Mutating a nanobody against an Enterococcus faecalis transcriptional regulator

The target is a transcriptional regulator from Enterococcus faecalis, or possibly one domain of it: MSVLILPTIRTNNFIDKEHLRKIKHLWEINTLKIETQFSKGGSIVCIYHSYQKDFKSDYSMTICEEELLDKYFDKSNYWWKTYEVEQENQLGLVETWLKIWMEEEQKIIRRVYDFDYAVYHSNGQIEIRIATVK

The starting nanobody, numbered sequentially rather than by an antibody scheme, is: QVQLVESGGGLVQAGGSLRLSCAASRSMDSFQLVGWYRQAPGKQRELVADISNDDSALYADSVKGRFTIARDNAKNTAYLQMNSLKPEDTAVYYCNAFRMESLANDLWGQGTQVTVSS

Co-folded model of the target and the binder:
């Protein structure tokens, strides 16, 4: 696995008062990369990784072109559940994460917490891919 | 698509006040951050203030204590109250709204000119 050299933020959704601004900053510094990728019809991944423990704990975020994901992160050790984000719902991403967290609390899924990622397609569709125990 | 329209700019003497408004054409609830950036001639655009959907505000050091940001989701509007204006505040002020749910996760207004005369 290659050493991750891409811009990365560290945050916590529940206790870091700056988490939204850190996330926005990560997107801002990647603006040219994102625009270039979408102009080619490609996709961007937002990768959640380096979890301290679970979704309530500290984690890191990195953004890259979809084709670079496998350079830094190995998907092959896990099963993957894909959640489609409802496009007509302006809160669709938030509600999808709430569903994932609820399914985990209800033991419908067993998350690995190595890394997970969201795929942003150039047509506006968003999917969340969650690593689960085989 | 959501559009942002700024208003409230103009010419004002140093020490004066202006209130900028940013009206969204649709619900502002989905935006995690709303705020203002400004750009003076020959300079890079800089953050002035933003406010989160939980009402946490951040201000640039140069405006702390003089500017106040607020958002009113019921009216789909954000406000920037600018007091004790200085000539250095002269710039085009741009409204910005950010959410993670869309391809273009930042939206920008067209800008409103603020000119502060000495």
């Amino acid at each position: 696995m290659s050493v991750l050299i891409l811009p990365t933020i560290r945050t916590n959704n529940f206790i870091d008062k700056e988490h939204l601004r850190k996330i926005k900053h990560l997107w801002e510094i990647n603006t040219l990369k994102i625009e270039t990728q979408f102009s080619k019809g490609g996709s961007i991944v937002c990768i959640y990784h380096s979890y301290q423990k679970d979704f309530k704990s500290d984690y890191s975020m990195t953004i890259c072109e979809e084709e670079l994901l496998d350079k830094y992160f190995d998907k092959s050790n896990y099963w993957w559940k894909t959640y489609e984000v409802e496009q007509e719902n302006q809160l669709g991403l938030v509600e999808t994460w709430l569903k994932i967290w609820m399914e985990e609390e209800q033991k419908i899924i067993r998350r690995v917490y190595d890394f997970d990622y969201a795929v942003y397609h150039s047509n506006g569709q968003i999917e969340i891919r969650i690593a689960t125990v085989k | 698509q959501v559009q942002l329209v700024e208003s409230g700019g103009g010419l004002v003497q140093a020490g004066g006040s202006l209130r900028l408004s940013c009206a969204a054409s649709r619900s502002m609830d989905s935006f995690q951050l709303v705020g203002w950036y400004r750009q003076a001639p020959g300079k890079q655009r800089e953050l002035v203030a933003d406010i989160s959907n939980d009402d946490s505000a951040l201000y640039a050091d140069s405006v702390k204590g003089r500017f106040t940001i607020a958002r009113d989701n019921a009216k789909n509007t954000a406000y920037l109250q600018m007091n004790s204006l200085k000539p250095e505040d002269t710039a085009v002020y741009y409204c910005n709204a950010f959410r993670m749910e869309s391809l273009a996760n930042d939206l920008w207004g067209q800008g409103t000119q603020v000119t502060v005369s000495s």

All structures and binding effects described here are computed predictions that only experiments could confirm.

Trial 1. The mutation I51L replaces Ile51 in the binder's CDR2, a residue that only grazes target Arg21. After I51L, the binder is predicted to have about the same affinity as the starting design. Leu51 makes no lasting contact with the target, so the branching of this side chain probably matters little to the interface. The starting design is kept.

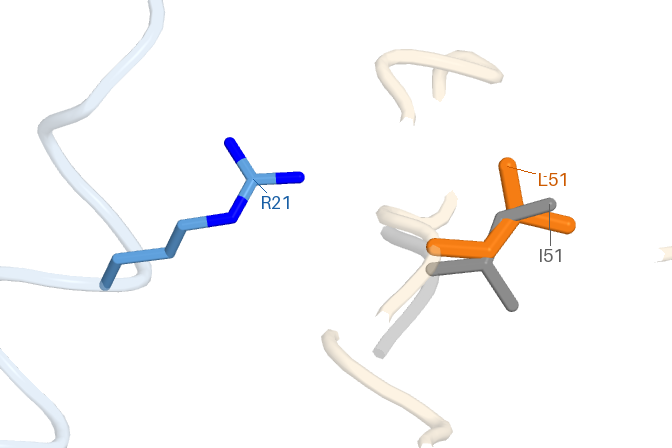
I51L beside target Arg21, with the old side chain in gray, the new one in orange and target residues in blue. Each close-up shows one of several predicted models, with close polar atoms joined by dashes; the description keeps to bonds found in a majority of the models.

Trial 2. S30T adds a methyl group to Ser30 in CDR1, which lies against target Gln90 and Leu91 and hydrogen-bonds to Gln90. The mutation strengthens predicted binding. Thr30 still touches both residues but gives up the hydrogen bond, while binder Ser27 gains one to Gln90. The branched side chain may fit this target loop more snugly, or may steady CDR1. S30T is carried forward.

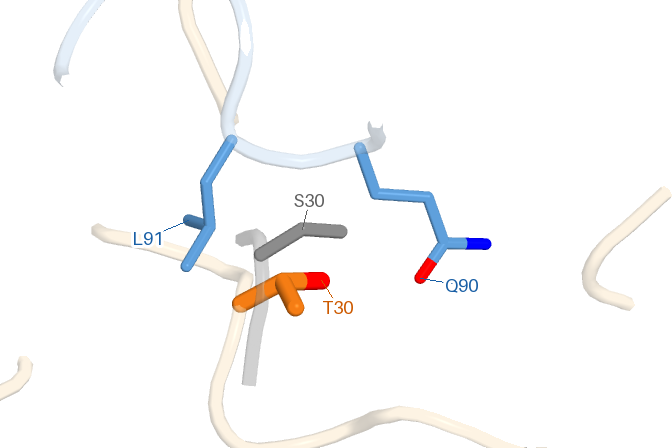
S30T with target Gln90 and Leu91.

Trial 3. F98W enlarges Phe98 in CDR3, which rests on target Lys24 in the best design so far. The computed verdict is that this change stabilizes binding. Trp98 contacts target Ile23 as well as Lys24, and binder Ala104 now meets target Thr31. The broader indole ring probably covers more of the nonpolar surface formed by the isoleucine and the lysine's hydrocarbon stem. F98W is retained.

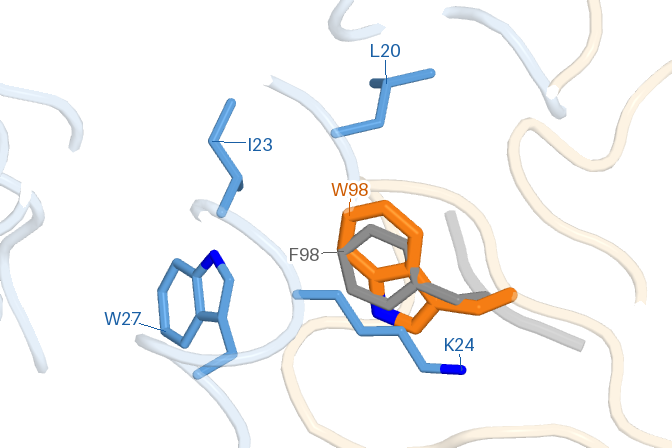
F98W among target Leu20, Ile23, Lys24 and Trp27.

Trial 4. D50W, N53Y and L58Y place three aromatic residues in CDR2. Binder Asp50 forms a salt bridge with target Arg21, Leu58 lies against the same arginine, and Asn53 brushes target Leu20. Predicted binding under these mutations is severely impaired. The variant cannot be placed reliably on the target, so its contacts are unknown. Losing the salt bridge and crowding Arg21 are plausible causes, although this trial cannot separate the three mutations. All are discarded.

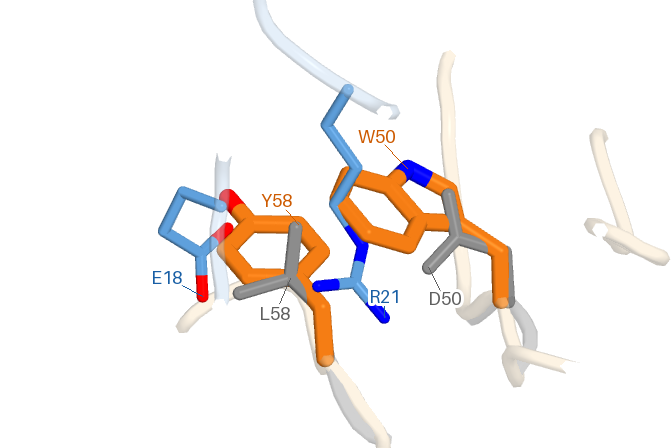
L58Y and D50W near target Glu18 and Arg21, with the variant laid onto the earlier design's pose.

Trial 5. L33Y changes Leu33 in CDR1, which nestles against Leu20, Arg21 and Lys24 on one target helix. After L33Y, the binder shows a large loss in predicted affinity relative to the best design so far. Tyr33 touches only Leu20 and Arg21. The binder also loses the packing of Asp50 against Arg21, the backbone hydrogen bond from Ser56 to Arg21, and the hydrogen bond from Asn96 to Lys24. The ring appears too bulky for this site, disturbing the polar contacts around it. Leu33 stays.

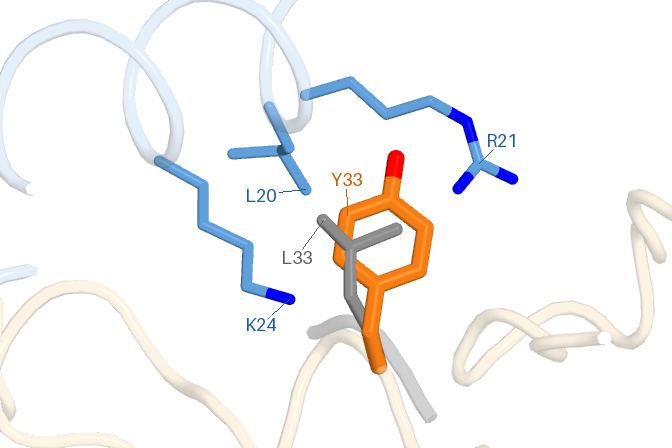
L33Y with target Leu20, Arg21 and Lys24.

Trial 6. L58Y is now made alone, at the binder leucine that flanks target Arg21. It leaves predicted binding essentially unchanged. Tyr58 keeps the Arg21 contact, binder Ser56 gains a hydrogen bond to the backbone of target Lys17, and binder Ala104 parts from target Thr31. Since tyrosine is tolerated here, the loss in trial 4 more likely arises from D50W, N53Y or the combination. L58Y is not adopted.

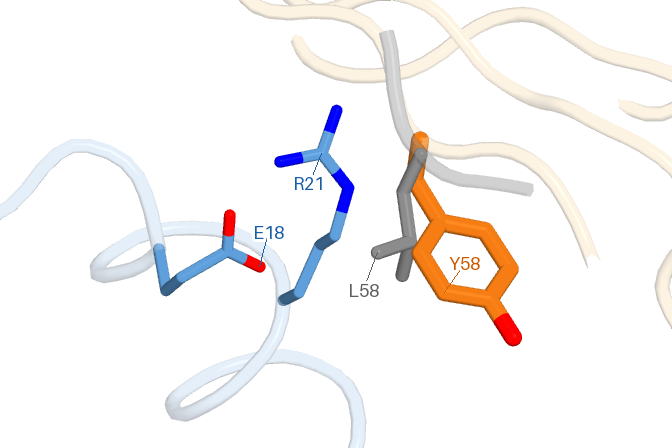
L58Y beside target Glu18 and Arg21.

Trial 7. S27T, Q32N and W98Y are made together. In the binder, Ser27 makes slight contact with target Gln90, Gln32 leans on Leu20, and Trp98 covers Ile23 and Lys24. The set is computed to be strongly destabilizing for binding. Thr27 and Asn32 keep their predecessors' partners, but Tyr98 reaches only Lys24. In addition, binder Leu33 loses target Lys24, and Ala104 loses Thr31. The smaller ring at position 98 is a reasonable suspect given trial 3, though the other mutations may contribute. None is kept.

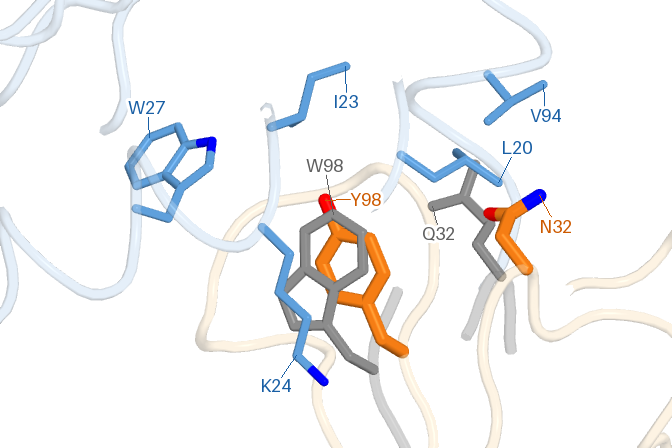
W98Y and Q32N with target Leu20, Ile23, Lys24, Trp27 and Val94.

Trial 8. L103P alters Leu103 in CDR3, which touches three aromatic target residues, Trp27, Phe38 and Tyr120. Modelled binding under L103P is improved. Pro103 keeps Trp27 and Tyr120 but no longer reaches Phe38. Binder Glu101 gains contact with target Gln90, while Ala104 leaves target Thr31. Proline sits well against aromatic rings and restricts the backbone, so it may hold CDR3 in a shape suited to binding. L103P joins S30T and F98W in the best design so far.

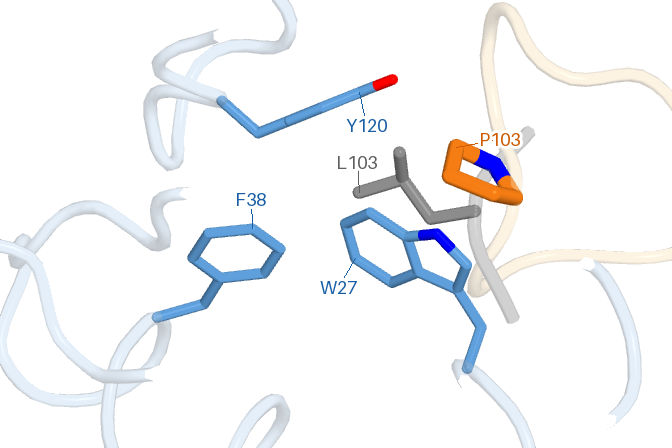
L103P with target Trp27, Phe38 and Tyr120.

Trial 9. A104S adds a hydroxyl to binder Ala104, which skims target Trp27 and Ile34. After A104S, the expected affinity is on a par with that of the best design so far. Ser104 has the same glancing contacts, and its hydroxyl apparently finds no useful partner on this largely nonpolar patch. Alanine is retained.

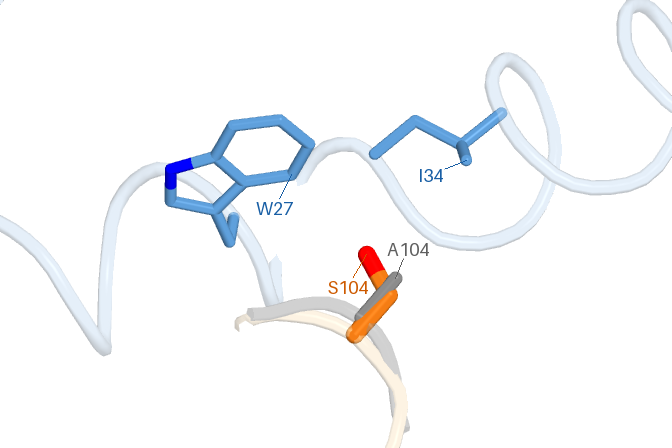
A104S near target Trp27 and Ile34.

Trial 10. L58A trims binder Leu58, the neighbor of target Arg21, to a methyl group. The mutation leaves computed binding about where it was. Ala58 still contacts Arg21. With alanine, leucine and tyrosine all faring alike, side-chain size seems unimportant at this position. The design keeps Leu58.

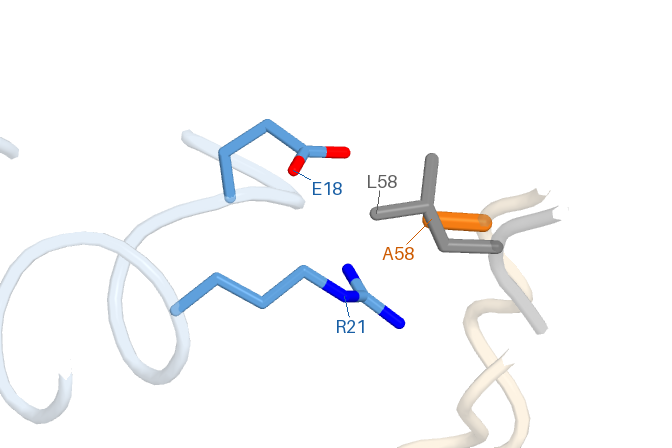
L58A with target Glu18 and Arg21.

Trial 11. A57T puts a larger, polar side chain at binder Ala57, which has only marginal contact with target Arg21. The predicted verdict is neutral for binding. Thr57 engages the arginine no more than alanine does, suggesting that this position lies at the rim of the interface. A57T is set aside.

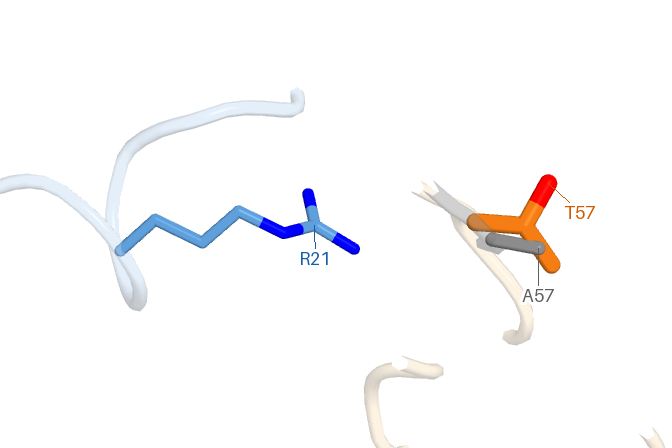
A57T beside target Arg21.

Trial 12. L33N substitutes an amide of similar size for the binder leucine that contacts target Leu20, Arg21 and Lys24. Binding under L33N is predicted to be greatly impaired. No dependable model of the complex emerges, so the explanation rests on chemistry alone. Asparagine is costly to remove from water and probably a poor match for a leucine and the hydrocarbon stems of two basic residues. The mutation is rejected.

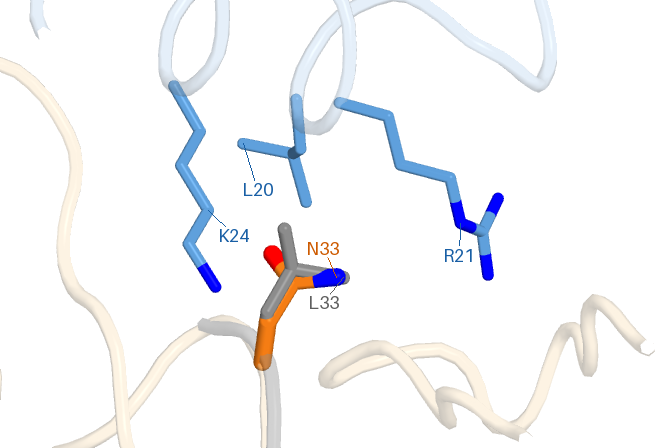
L33N near target Leu20, Arg21 and Lys24, with the variant laid onto the earlier design's pose.

Trial 13. E101R reverses the charge of Glu101 in CDR3, which lies along target Gln90, Leu91 and Leu93 and hydrogen-bonds to the backbone of Leu93 and Val94. After E101R, the binder is expected to lose affinity relative to the best design so far. Arg101 instead touches target Gln87 and Gln90 and bonds to the Gln87 backbone. Binder Trp98 gains target Leu20, but Ser27 loses its bond to Gln90 and Pro103 separates from Tyr120. A likely reason is that the long arginine side chain, a hydrogen-bond donor, cannot replace an acceptor facing backbone NH groups. Glu101 remains.

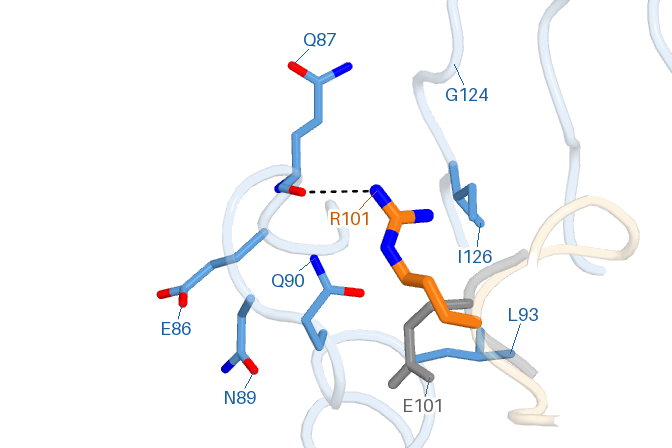
E101R among target residues including Gln87, Asn89, Gln90 and Leu93.

Trial 14. L33A shortens binder Leu33 where it meets target Leu20, Arg21 and Lys24. This sharply weakens predicted binding. Ala33 has no persistent target contact. Binder Asp50 loses its packing against Arg21, Ser56 its backbone bond to Arg21, and Ser27 its bond to Gln90. New hydrogen bonds from binder Thr30 to target Gln90 and from the Met100 backbone to target Tyr120 do not make up the difference. A methyl group presumably leaves a gap against the helix. L33A is dropped.

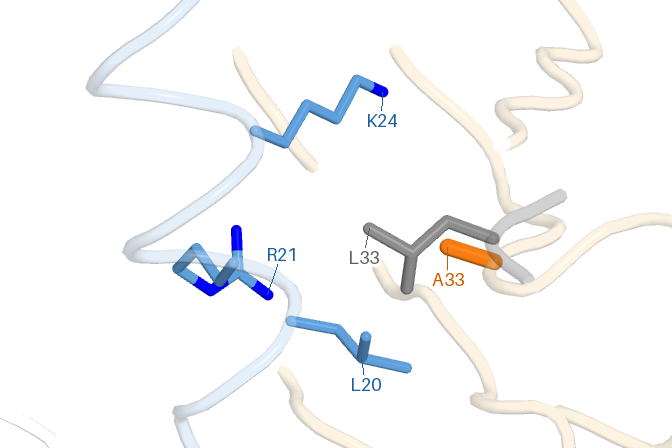
L33A with target Leu20, Arg21 and Lys24.

Trial 15. A57T, L58A and A104S are combined. Binder Ala57 grazes target Arg21, Leu58 rests against it, and Ala104 lightly touches target Trp27 and Ile34. The combination is computed to be neutral for binding. All three positions keep their contacts, and binder Ser56 adds a hydrogen bond to the backbone of target Lys17. These individually neutral mutations show no sign of cooperating, and the best design so far stands.

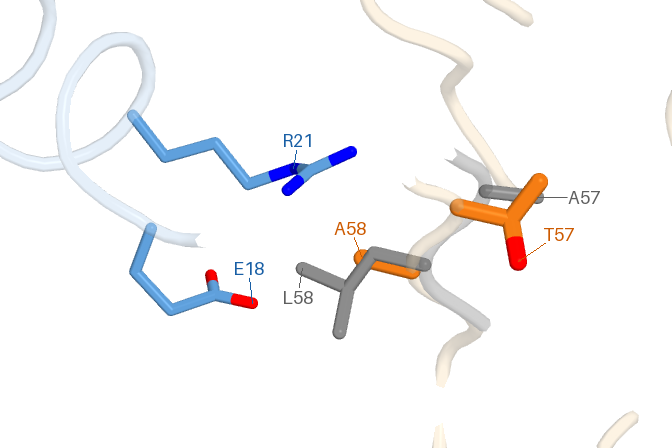
L58A and A57T near target Glu18 and Arg21.

Trial 16. N53S, M100L and E101N alter CDR2 and CDR3 together. Binder Asn53 brushes target Leu20, Met100 touches Leu93, and Glu101 contacts Gln90, Leu91 and Leu93 while bonding to the backbone of Leu93 and Val94. Predicted binding under these mutations is improved. Ser53 stays peripheral, whereas Leu100 now lies against target Leu20 and Ile23. Asn101 touches Gln90 and bonds to the backbone of Asn89 and Leu93, although binder Ser27 loses its bond to Gln90. Leucine may extend the nonpolar contact with the helix, and asparagine, unlike arginine, can both accept and donate hydrogen bonds. No single mutation can be credited, and all three are carried forward.

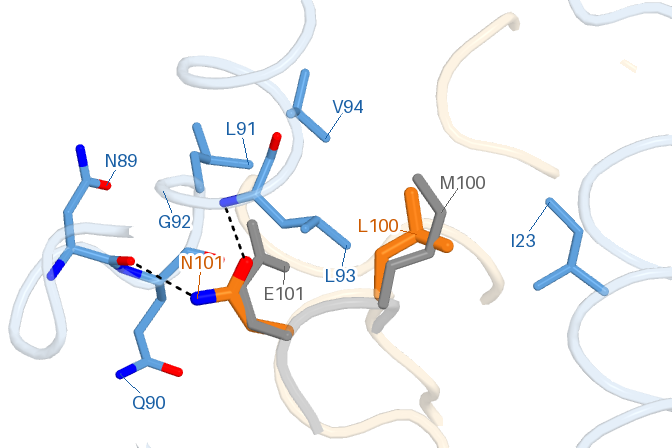
E101N and M100L with target Ile23 and the stretch from Asn89 to Val94.

Trial 17. L33Q places a longer, polar side chain at binder Leu33, against target Leu20, Arg21 and Lys24. After L33Q, predicted affinity falls below that of the best design so far. Gln33 only skims these three residues. Binder Tyr37 loses its hydrogen bond to target Lys24, and Leu100 loses contact with Ile23. As with asparagine, an amide seems unable to reproduce the close nonpolar fit of leucine, which is retained.

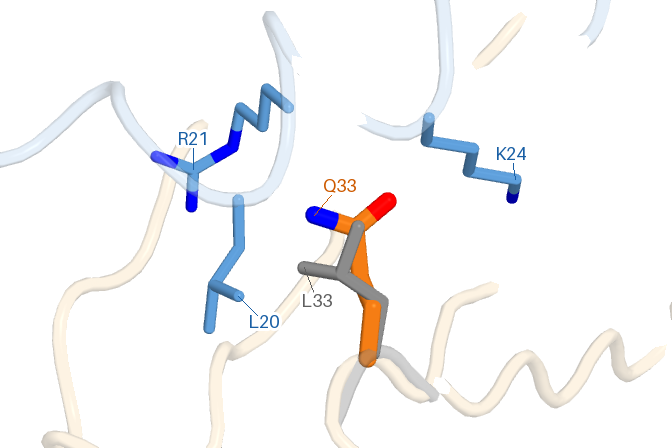
L33Q with target Leu20, Arg21 and Lys24.

The best design overall comes from trial 16 and carries S30T, N53S, F98W, M100L, E101N and L103P. It is predicted to bind far better than the starting nanobody, and its interface is modelled with confidence.

Its sequence is: QVQLVESGGGLVQAGGSLRLSCAASRSMDTFQLVGWYRQAPGKQRELVADISSDDSALYADSVKGRFTIARDNAKNTAYLQMNSLKPEDTAVYYCNAWRLNSPANDLWGQGTQVTVSS

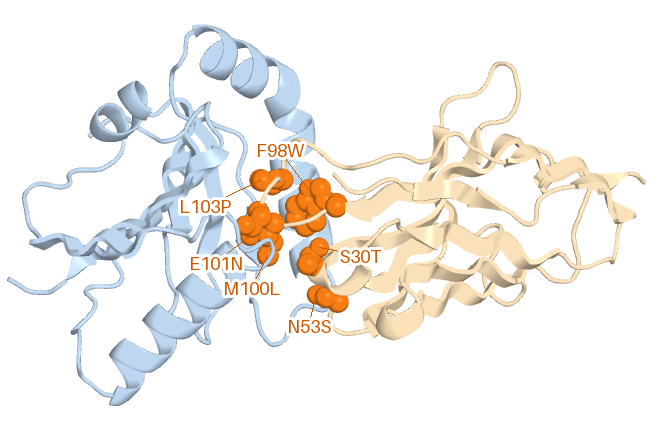
The final complex, with the target in pale blue, the binder in pale orange and the side chains that differ from the start as orange spheres.

Against this target, the predictions favor well-fitted nonpolar side chains on the helix bearing Leu20, Arg21, Ile23 and Lys24. The clearest preference is for leucine at binder position 33, where the larger, smaller and polar replacements tested all reduce predicted binding. Tryptophan is preferred at 98, and Leu100 adds to the same patch, although its benefit is not isolated. Polar binder residues meet the helix's positive charges: Asp50 and Ser56 engage target Arg21, while Tyr37 and Asn96 hydrogen-bond to Lys24.

Around this core, the predictions favor proline at binder position 103 against target Trp27 and Tyr120, threonine at 30 against Gln90 and Leu91, and a side chain at 101 that can accept a hydrogen bond from the target backbone near Leu93. Binder positions 51, 57, 58 and 104 tolerate the substitutions tested but gain nothing from them. The changes to avoid are replacing Leu33, putting arginine at 101, and introducing either the aromatic CDR2 set that removes the Asp50 salt bridge or the combination of S27T, Q32N and W98Y.